# Substitutions in a nanobody against an aromatic ring hydroxylase

The nanobody covered a patch of an aromatic ring hydroxylase made up of the end of one helix, the loop following it, and nearby residues from the N-terminal region. All structures and binding effects described here were computed, and none was measured.

Target sequence: MGMIQELNEERVIELLKECKDPELGIDVWTLGLIYEIKVTSSAVKIKMTLTSPTCPFGQMMISEIKDRLKLSGGASEVDVELTFNPPWEPPTKVRTMLGI

Starting nanobody: AVQLQASGGGFVQPGGSLRLSCAASGFTVSDGDMGWFRQAPGKEREFVSAIKGSGGSTYYADSVKGRFTISRDNSKNTVYLQMNSLRAEDTATYYCAALVKNSRTGSYITYWGQGTQVTVSS

In silico complex, binder last:
């Protein structure tokens, strides 16, 4: 059995579930903000969106994601691409949680 | 309250060594993932090294691998960064960071210490 220090998609998802949107208090993974994850050796690329293009917390959320992947995930390099194409559509679970 | 006190910076010639210390209070170092970042003037903060709370696995940026060693002393609640074979490009302010679960909320928070300056110059 190898050490649990290997970086993989499952580990990245676990860490993303700890990163919450400050306005909604729901993590970025449950919110459906994460569109792509690519893990290559010690590098991670993430494609994600925000609940709105005008969200004032976008850079804070991105910085938190990068910090957590490095400190806890063992990533040497993290690239986060922000996109609004397609626009965010809340998952059914999230619609229920937010009453919409 | 969680606090991180970084120390051990200084002036050193190329090829020299320094050991940085990060003393933690407000949590047990084995319960948090801890590490070091550094920032040179005009540059973005970059990851240097980390040690996981559980299991003690270590990680290094490629630029320091083989020269720097991160370690932990639980009896002193302290994390260390041994820096060997220092180069001019290692000159930066080094920051200790910890990712710790808040016992009241269950959320993880990143805590930052103040920096300690490392200057490598002849």
């Amino acid at each position: 059995m190898g050490m649990i220090q290997e970086l993989n998609e499952e580990r990245v998802i676990e860490l993303l579930k700890e990163c919450k949107d400050p306005e909604l208090g729901i993590d970025v993974w449950t919110l459906g903000l994460i569109y792509e994850i690519k893990v290559t050796s010690s590098a991670v690329k993430i494609k994600m969106t925000l609940t709105s293009p005008t969200c004032p917390f976008g850079q804070m959320m991105i910085s938190e994601i990068k910090d957590r992947l490095k400190l806890s995930g063992g990533a040497s390099e993290v690239d986060v691409e922000l996109t609004f194409n397609p626009p965010w559509e809340p998952p059914t679970k999230v619609r229920t949680m937010l009453g919409i | 309250a969680v606090q991180l006190q970084a120390s051990g910076g200084g002036f050193v010639q190329p090829g020299g060594s320094l050991r940085l210390s990060c003393a933690a209070s407000g949590f047990t170092v084995s319960d948090g993932d801890m590490g070091w970042f550094r920032q040179a003037p005009g540059k973005e903060r970059e990851f240097v090294s980390a040690i996981k709370g559980s299991g003690g696995s270590t990680y290094y940026a490629d630029s320091v691998k083989g020269r720097f060693t991160i370690s932990r002393d639980n009896s002193k609640n302290t994390v260390y960064l041994q820096m060997n074979s220092l180069r001019a490009e290692d000159t930066a302010t080094y920051y200790c960071a910890a990712l710790v679960k808040n016992s009241r909320t269950g959320s993880y928070i990143t805590y930052w210490g103040q920096g300690t300056q490392v200057t490598v110059s002849s």

Numbering is sequential along each chain and follows no antibody scheme. Each trial was built on, and compared with, the best design so far, called the template.

## Trial 1: Y59E and I109L

The binder's Tyr59, in CDR2, rested against target Gln5 and Gly74, while Ile109, in CDR3, had no lasting contact. The predicted effect of Y59E with I109L was a looser hold. No reliable pose emerged, and neither substitution could be blamed individually.

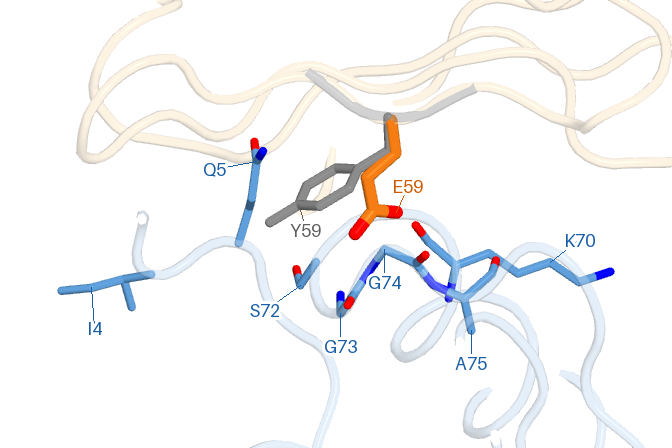
Y59E overlaid on the template's pose near target Gln5 and Gly74, with the old side chain gray, the new one orange and target residues blue. Each close-up shows one of several predicted models, with close polar atoms joined by dashes; some don't hold up in repeat predictions, and the text doesn't count them.

## Trial 2: Y59L

Y59L replaced the same ring, beside target Gln5 and Gly74, with an aliphatic side chain. Carrying it, the nanobody was predicted to be a weaker binder, and its placement was uncertain. Hydrophobicity alone seemed insufficient, perhaps because a flat ring lies better against a glycine backbone.

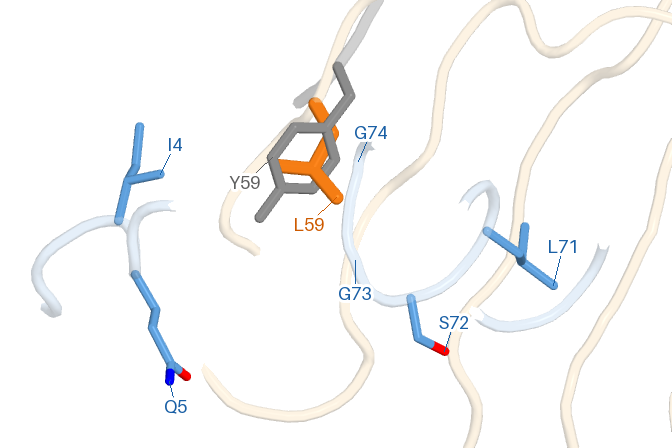
Y59L beside target Gln5, Gly73 and Gly74.

## Trial 3: L99E and S107Q

In CDR3, Leu99 leaned on target Arg68, and Ser107 grazed target Lys20. Together, L99E and S107Q worsened predicted binding. Glutamate might in principle pair with arginine, but no dependable pose supported that.

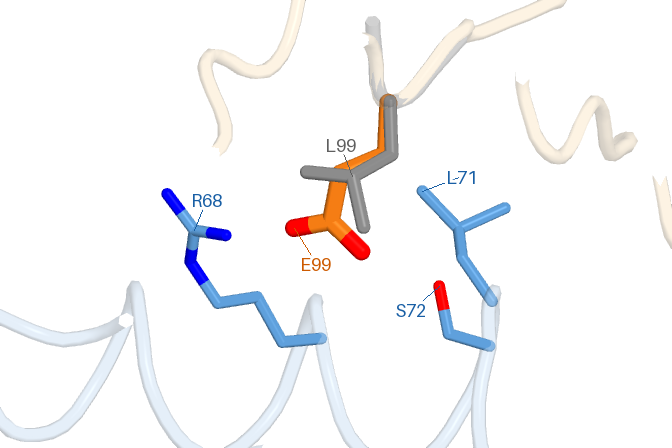
L99E overlaid on the template's pose, with target Arg68, Leu71 and Ser72.

## Trial 4: S107Q

S107Q alone changed the serine that brushed target Lys20. Once it was made, the modelled grip was about as tight as the template's. Gln107 formed no steady contact, and its neutral effect pointed to L99E as the likelier problem in the previous pair.

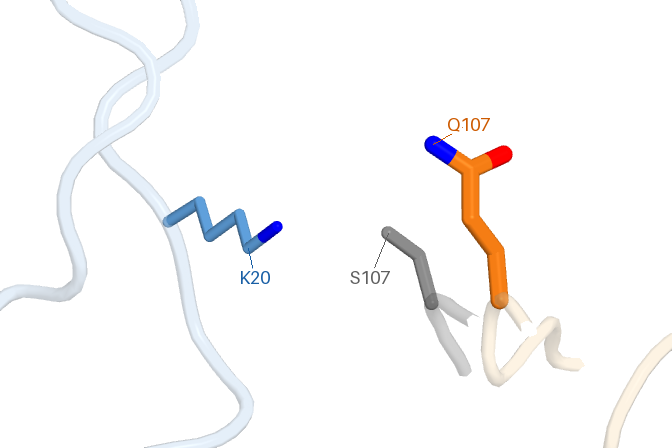
S107Q near target Lys20.

## Trial 5: S107F

S107F put an aromatic ring in place of that same serine near target Lys20. It rendered the binder less potent in the prediction, with no trustworthy pose. Since glutamine was tolerated, a rigid, bulky hydrophobe probably suited this polar edge poorly.

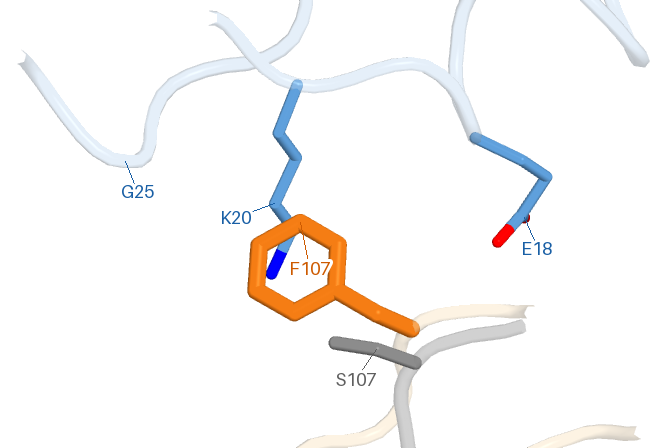
S107F overlaid on the template's pose, with target Glu18, Lys20 and Gly25.

## Trial 6: S57T and A97V

Ser57 in CDR2 just reached target Gln5, and Ala97 in CDR3 sat against target Leu71. With S57T and A97V, the computed hold was looser. Both substitutions added a beta branch, but without a credible pose the contacts could not show which mattered.

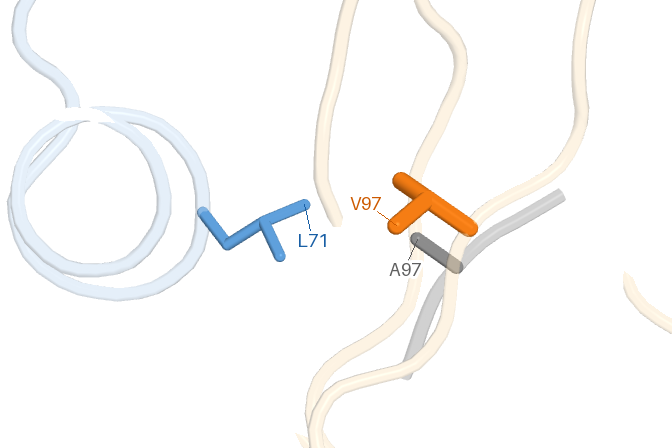
A97V beside target Leu71.

## Trial 7: S107T

S107T added a methyl group to the serine skimming target Lys20. The resulting binder was predicted to be much like the template. Thr107 had no persistent contact, and although binder Trp112 now met target Asp67, the substitution was not kept.

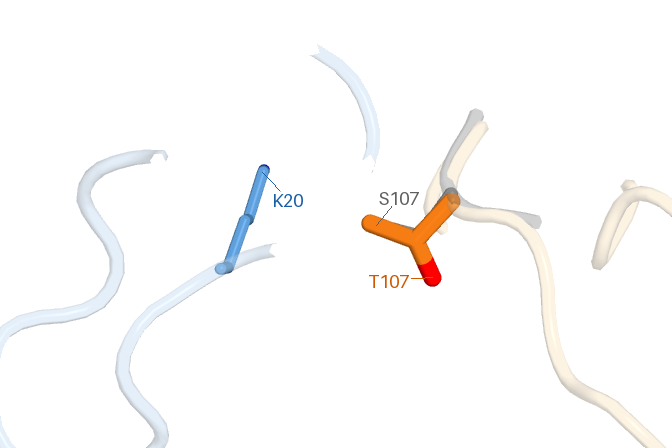
S107T near target Lys20.

## Trial 8: A97V

A97V alone enlarged the alanine lying against target Leu71. It worsened modelled binding and left the pose unresolved. Valine probably needed more room than was available, which could also account for the result with S57T.

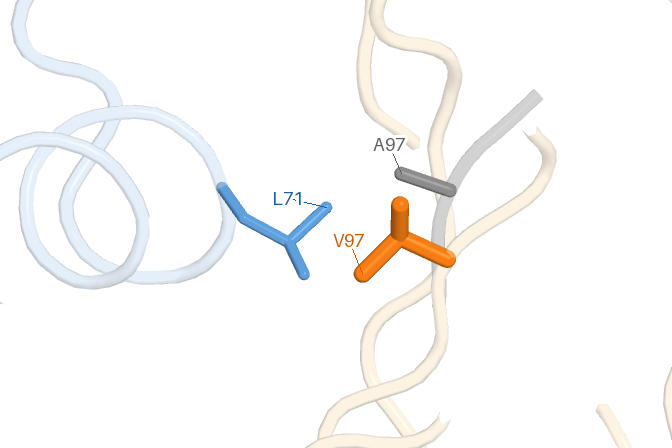
A97V and target Leu71.

## Trial 9: G55D and Y108D

Gly55 in CDR2 had no stable partner, while Tyr108 in CDR3 lay against target Glu18. Once G55D and Y108D were made, the binder was predicted to grip more tightly, and this variant replaced the starting design as the template.

Asp55 made no steady contact. Asp108 packed against target Arg68 and formed a salt bridge with it, despite the like charge of target Glu64 nearby. Elsewhere, binder Asp33 gained contact with target Leu71, and binder Thr110 packed against and hydrogen-bonded to target Asp67. The salt bridge was a plausible source of the gain, but neither substitution was tested alone.

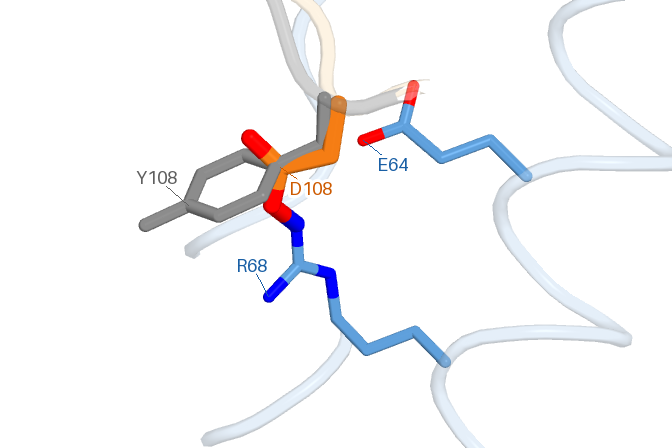
Y108D near target Glu64 and Arg68, with the old binder overlaid on the new pose.

## Trial 10: L99E

L99E, now on its own, placed a charge where leucine had rested on target Arg68. It made the binder far less potent in the prediction, and no convincing pose was found. Leucine probably covered the aliphatic stem of the arginine, where a carboxylate would be costly to bury.

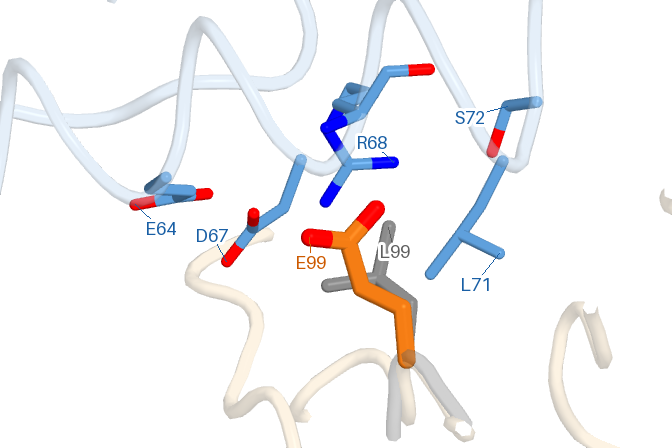
L99E overlaid on the template's pose, with target Glu64, Asp67, Arg68 and Leu71.

## Trial 11: T110D

T110D replaced the CDR3 threonine that hydrogen-bonded to target Asp67. The expected effect was a looser hold. Asp110 kept no steady contact, and the framework residues Phe37 and Phe47 lost their packing on target Lys70 and Gly74, respectively. Exchanging a hydroxyl for a carboxylate likely turned an attraction into a repulsion.

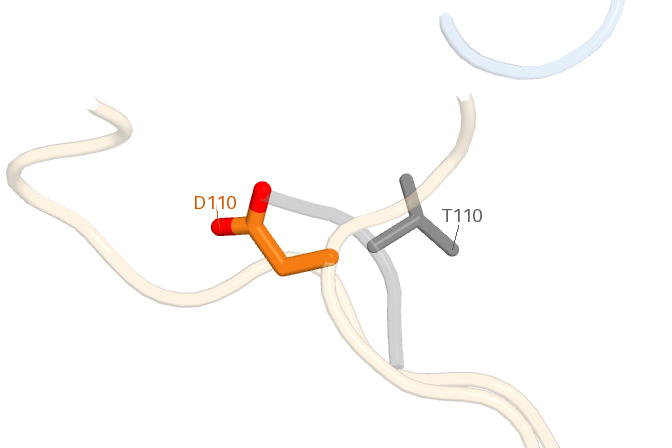
T110D, with the old binder overlaid on the new pose and no target residue close enough to draw.

## Trial 12: G106N

Gly106 in CDR3 had no regular contact with the target. Carrying G106N, the nanobody was predicted to be a far stronger binder, and it became the template.

Asn106 nestled against target Lys20, Pro22 and Gly25 and hydrogen-bonded to the backbone of Pro22. Loops often leave backbone carbonyls available to a short amide side chain, so the asparagine probably gave CDR3 an additional anchor.

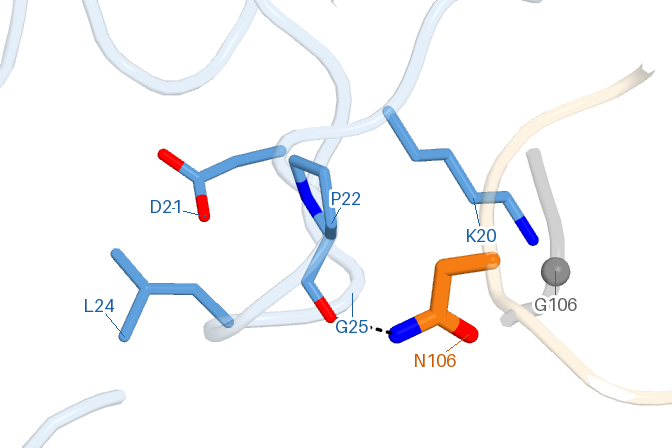
G106N beside target Lys20, Pro22 and Gly25.

## Trial 13: D33L and L99Y

Asp33 in CDR1 touched target Leu71 and Ser72, hydrogen-bonding to the latter, and Leu99 still lay on target Arg68. D33L with L99Y greatly worsened computed binding and gave no reliable pose. Leucine's side chain cannot hydrogen-bond, and tyrosine may have been too large, but their effects could not be separated.

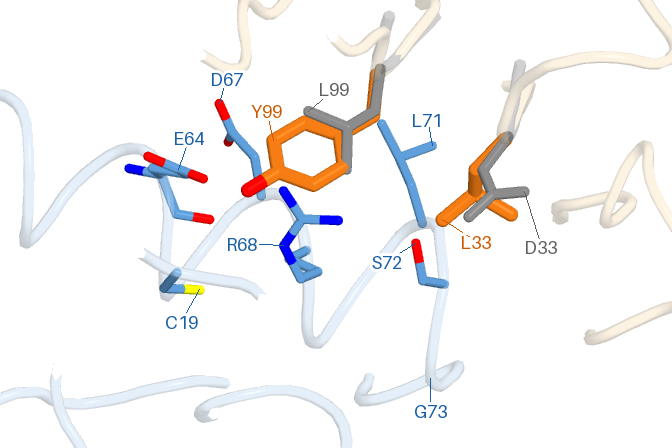
D33L and L99Y overlaid on the template's pose, with target Arg68, Leu71 and Ser72.

## Trial 14: G35V

Gly35 in CDR1 made only glancing contact with target Leu71. Once G35V was made, the predicted grip was far looser, and the binder could not be placed with confidence. The absence of a side chain probably left space that the target's leucine needed.

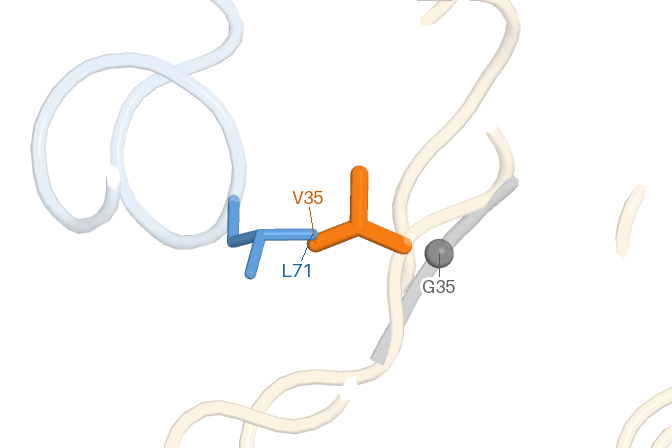
G35V overlaid on the template's pose beside target Leu71.

## Trial 15: A97V

A97V was tried on the current template, where Ala97 touched target Leu71 only lightly. It rendered the binder far less potent in the model, again without a settled pose. Even this light contact apparently left no room for two more methyl groups.

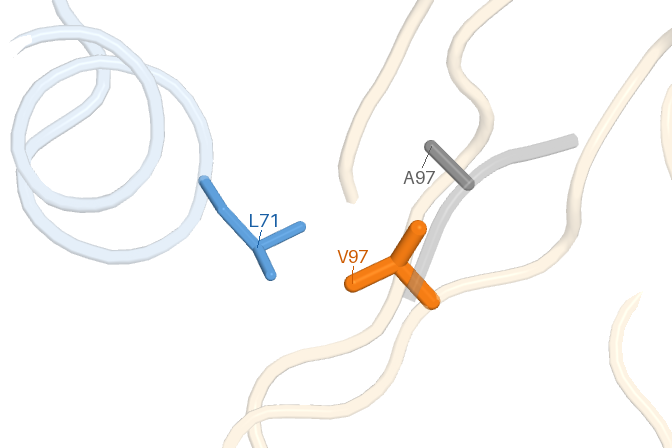
A97V next to target Leu71.

## Trial 16: K52T

Lys52 in CDR2 held its positive charge close to target Arg11. The predicted effect of K52T was a tighter hold, and the substitution was kept. Thr52 packed against target Ser72, so the shorter, neutral side chain probably relieved repulsion while still fitting the end of the helix.

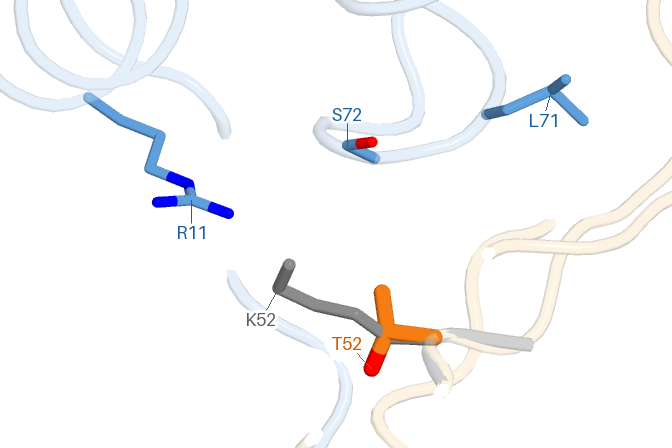
K52T with target Arg11, Leu71 and Ser72.

## The resulting design: K52T, G55D, G106N and Y108D

The best design overall carried these four substitutions. It was predicted to bind far better than the start, with a confidently modelled interface.

Final sequence: AVQLQASGGGFVQPGGSLRLSCAASGFTVSDGDMGWFRQAPGKEREFVSAITGSDGSTYYADSVKGRFTISRDNSKNTVYLQMNSLRAEDTATYYCAALVKNSRTNSDITYWGQGTQVTVSS

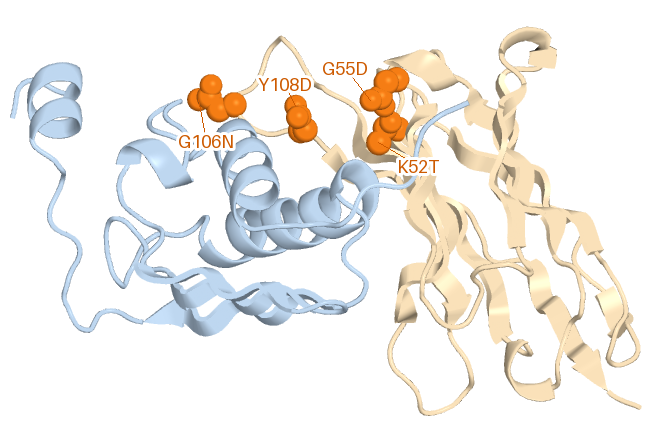
The whole final complex, with the target pale blue, the binder pale orange and side chains that differ from the start as orange spheres.

## What this target wanted from a binder

The predictions favored a close fit around target Leu71. The binder's Asp33, Phe37 and Ala50 touched it, while Gly35 and Ala97 apparently needed to stay small. Binder Phe47 and Tyr59 covered the adjoining loop, with tyrosine preferred over leucine at 59, and Leu99 gave target Arg68 a nonpolar surface to rest on.

Around that core, the favored design used polar side chains. Binder Asn106 bonded to the backbone of target Pro22, Thr110 to target Asp67, and Asp33 to target Ser72. Binder Asp108 and Lys101 formed salt bridges with target Arg68 and Glu18, respectively, and a small neutral residue suited position 52.

On the binder, the predictions argued against valine at 35 or 97, an acid at 99 or 110, and a positive charge near target Arg11. Position 107 tolerated the polar residues tried, without benefit, but phenylalanine there was disfavored.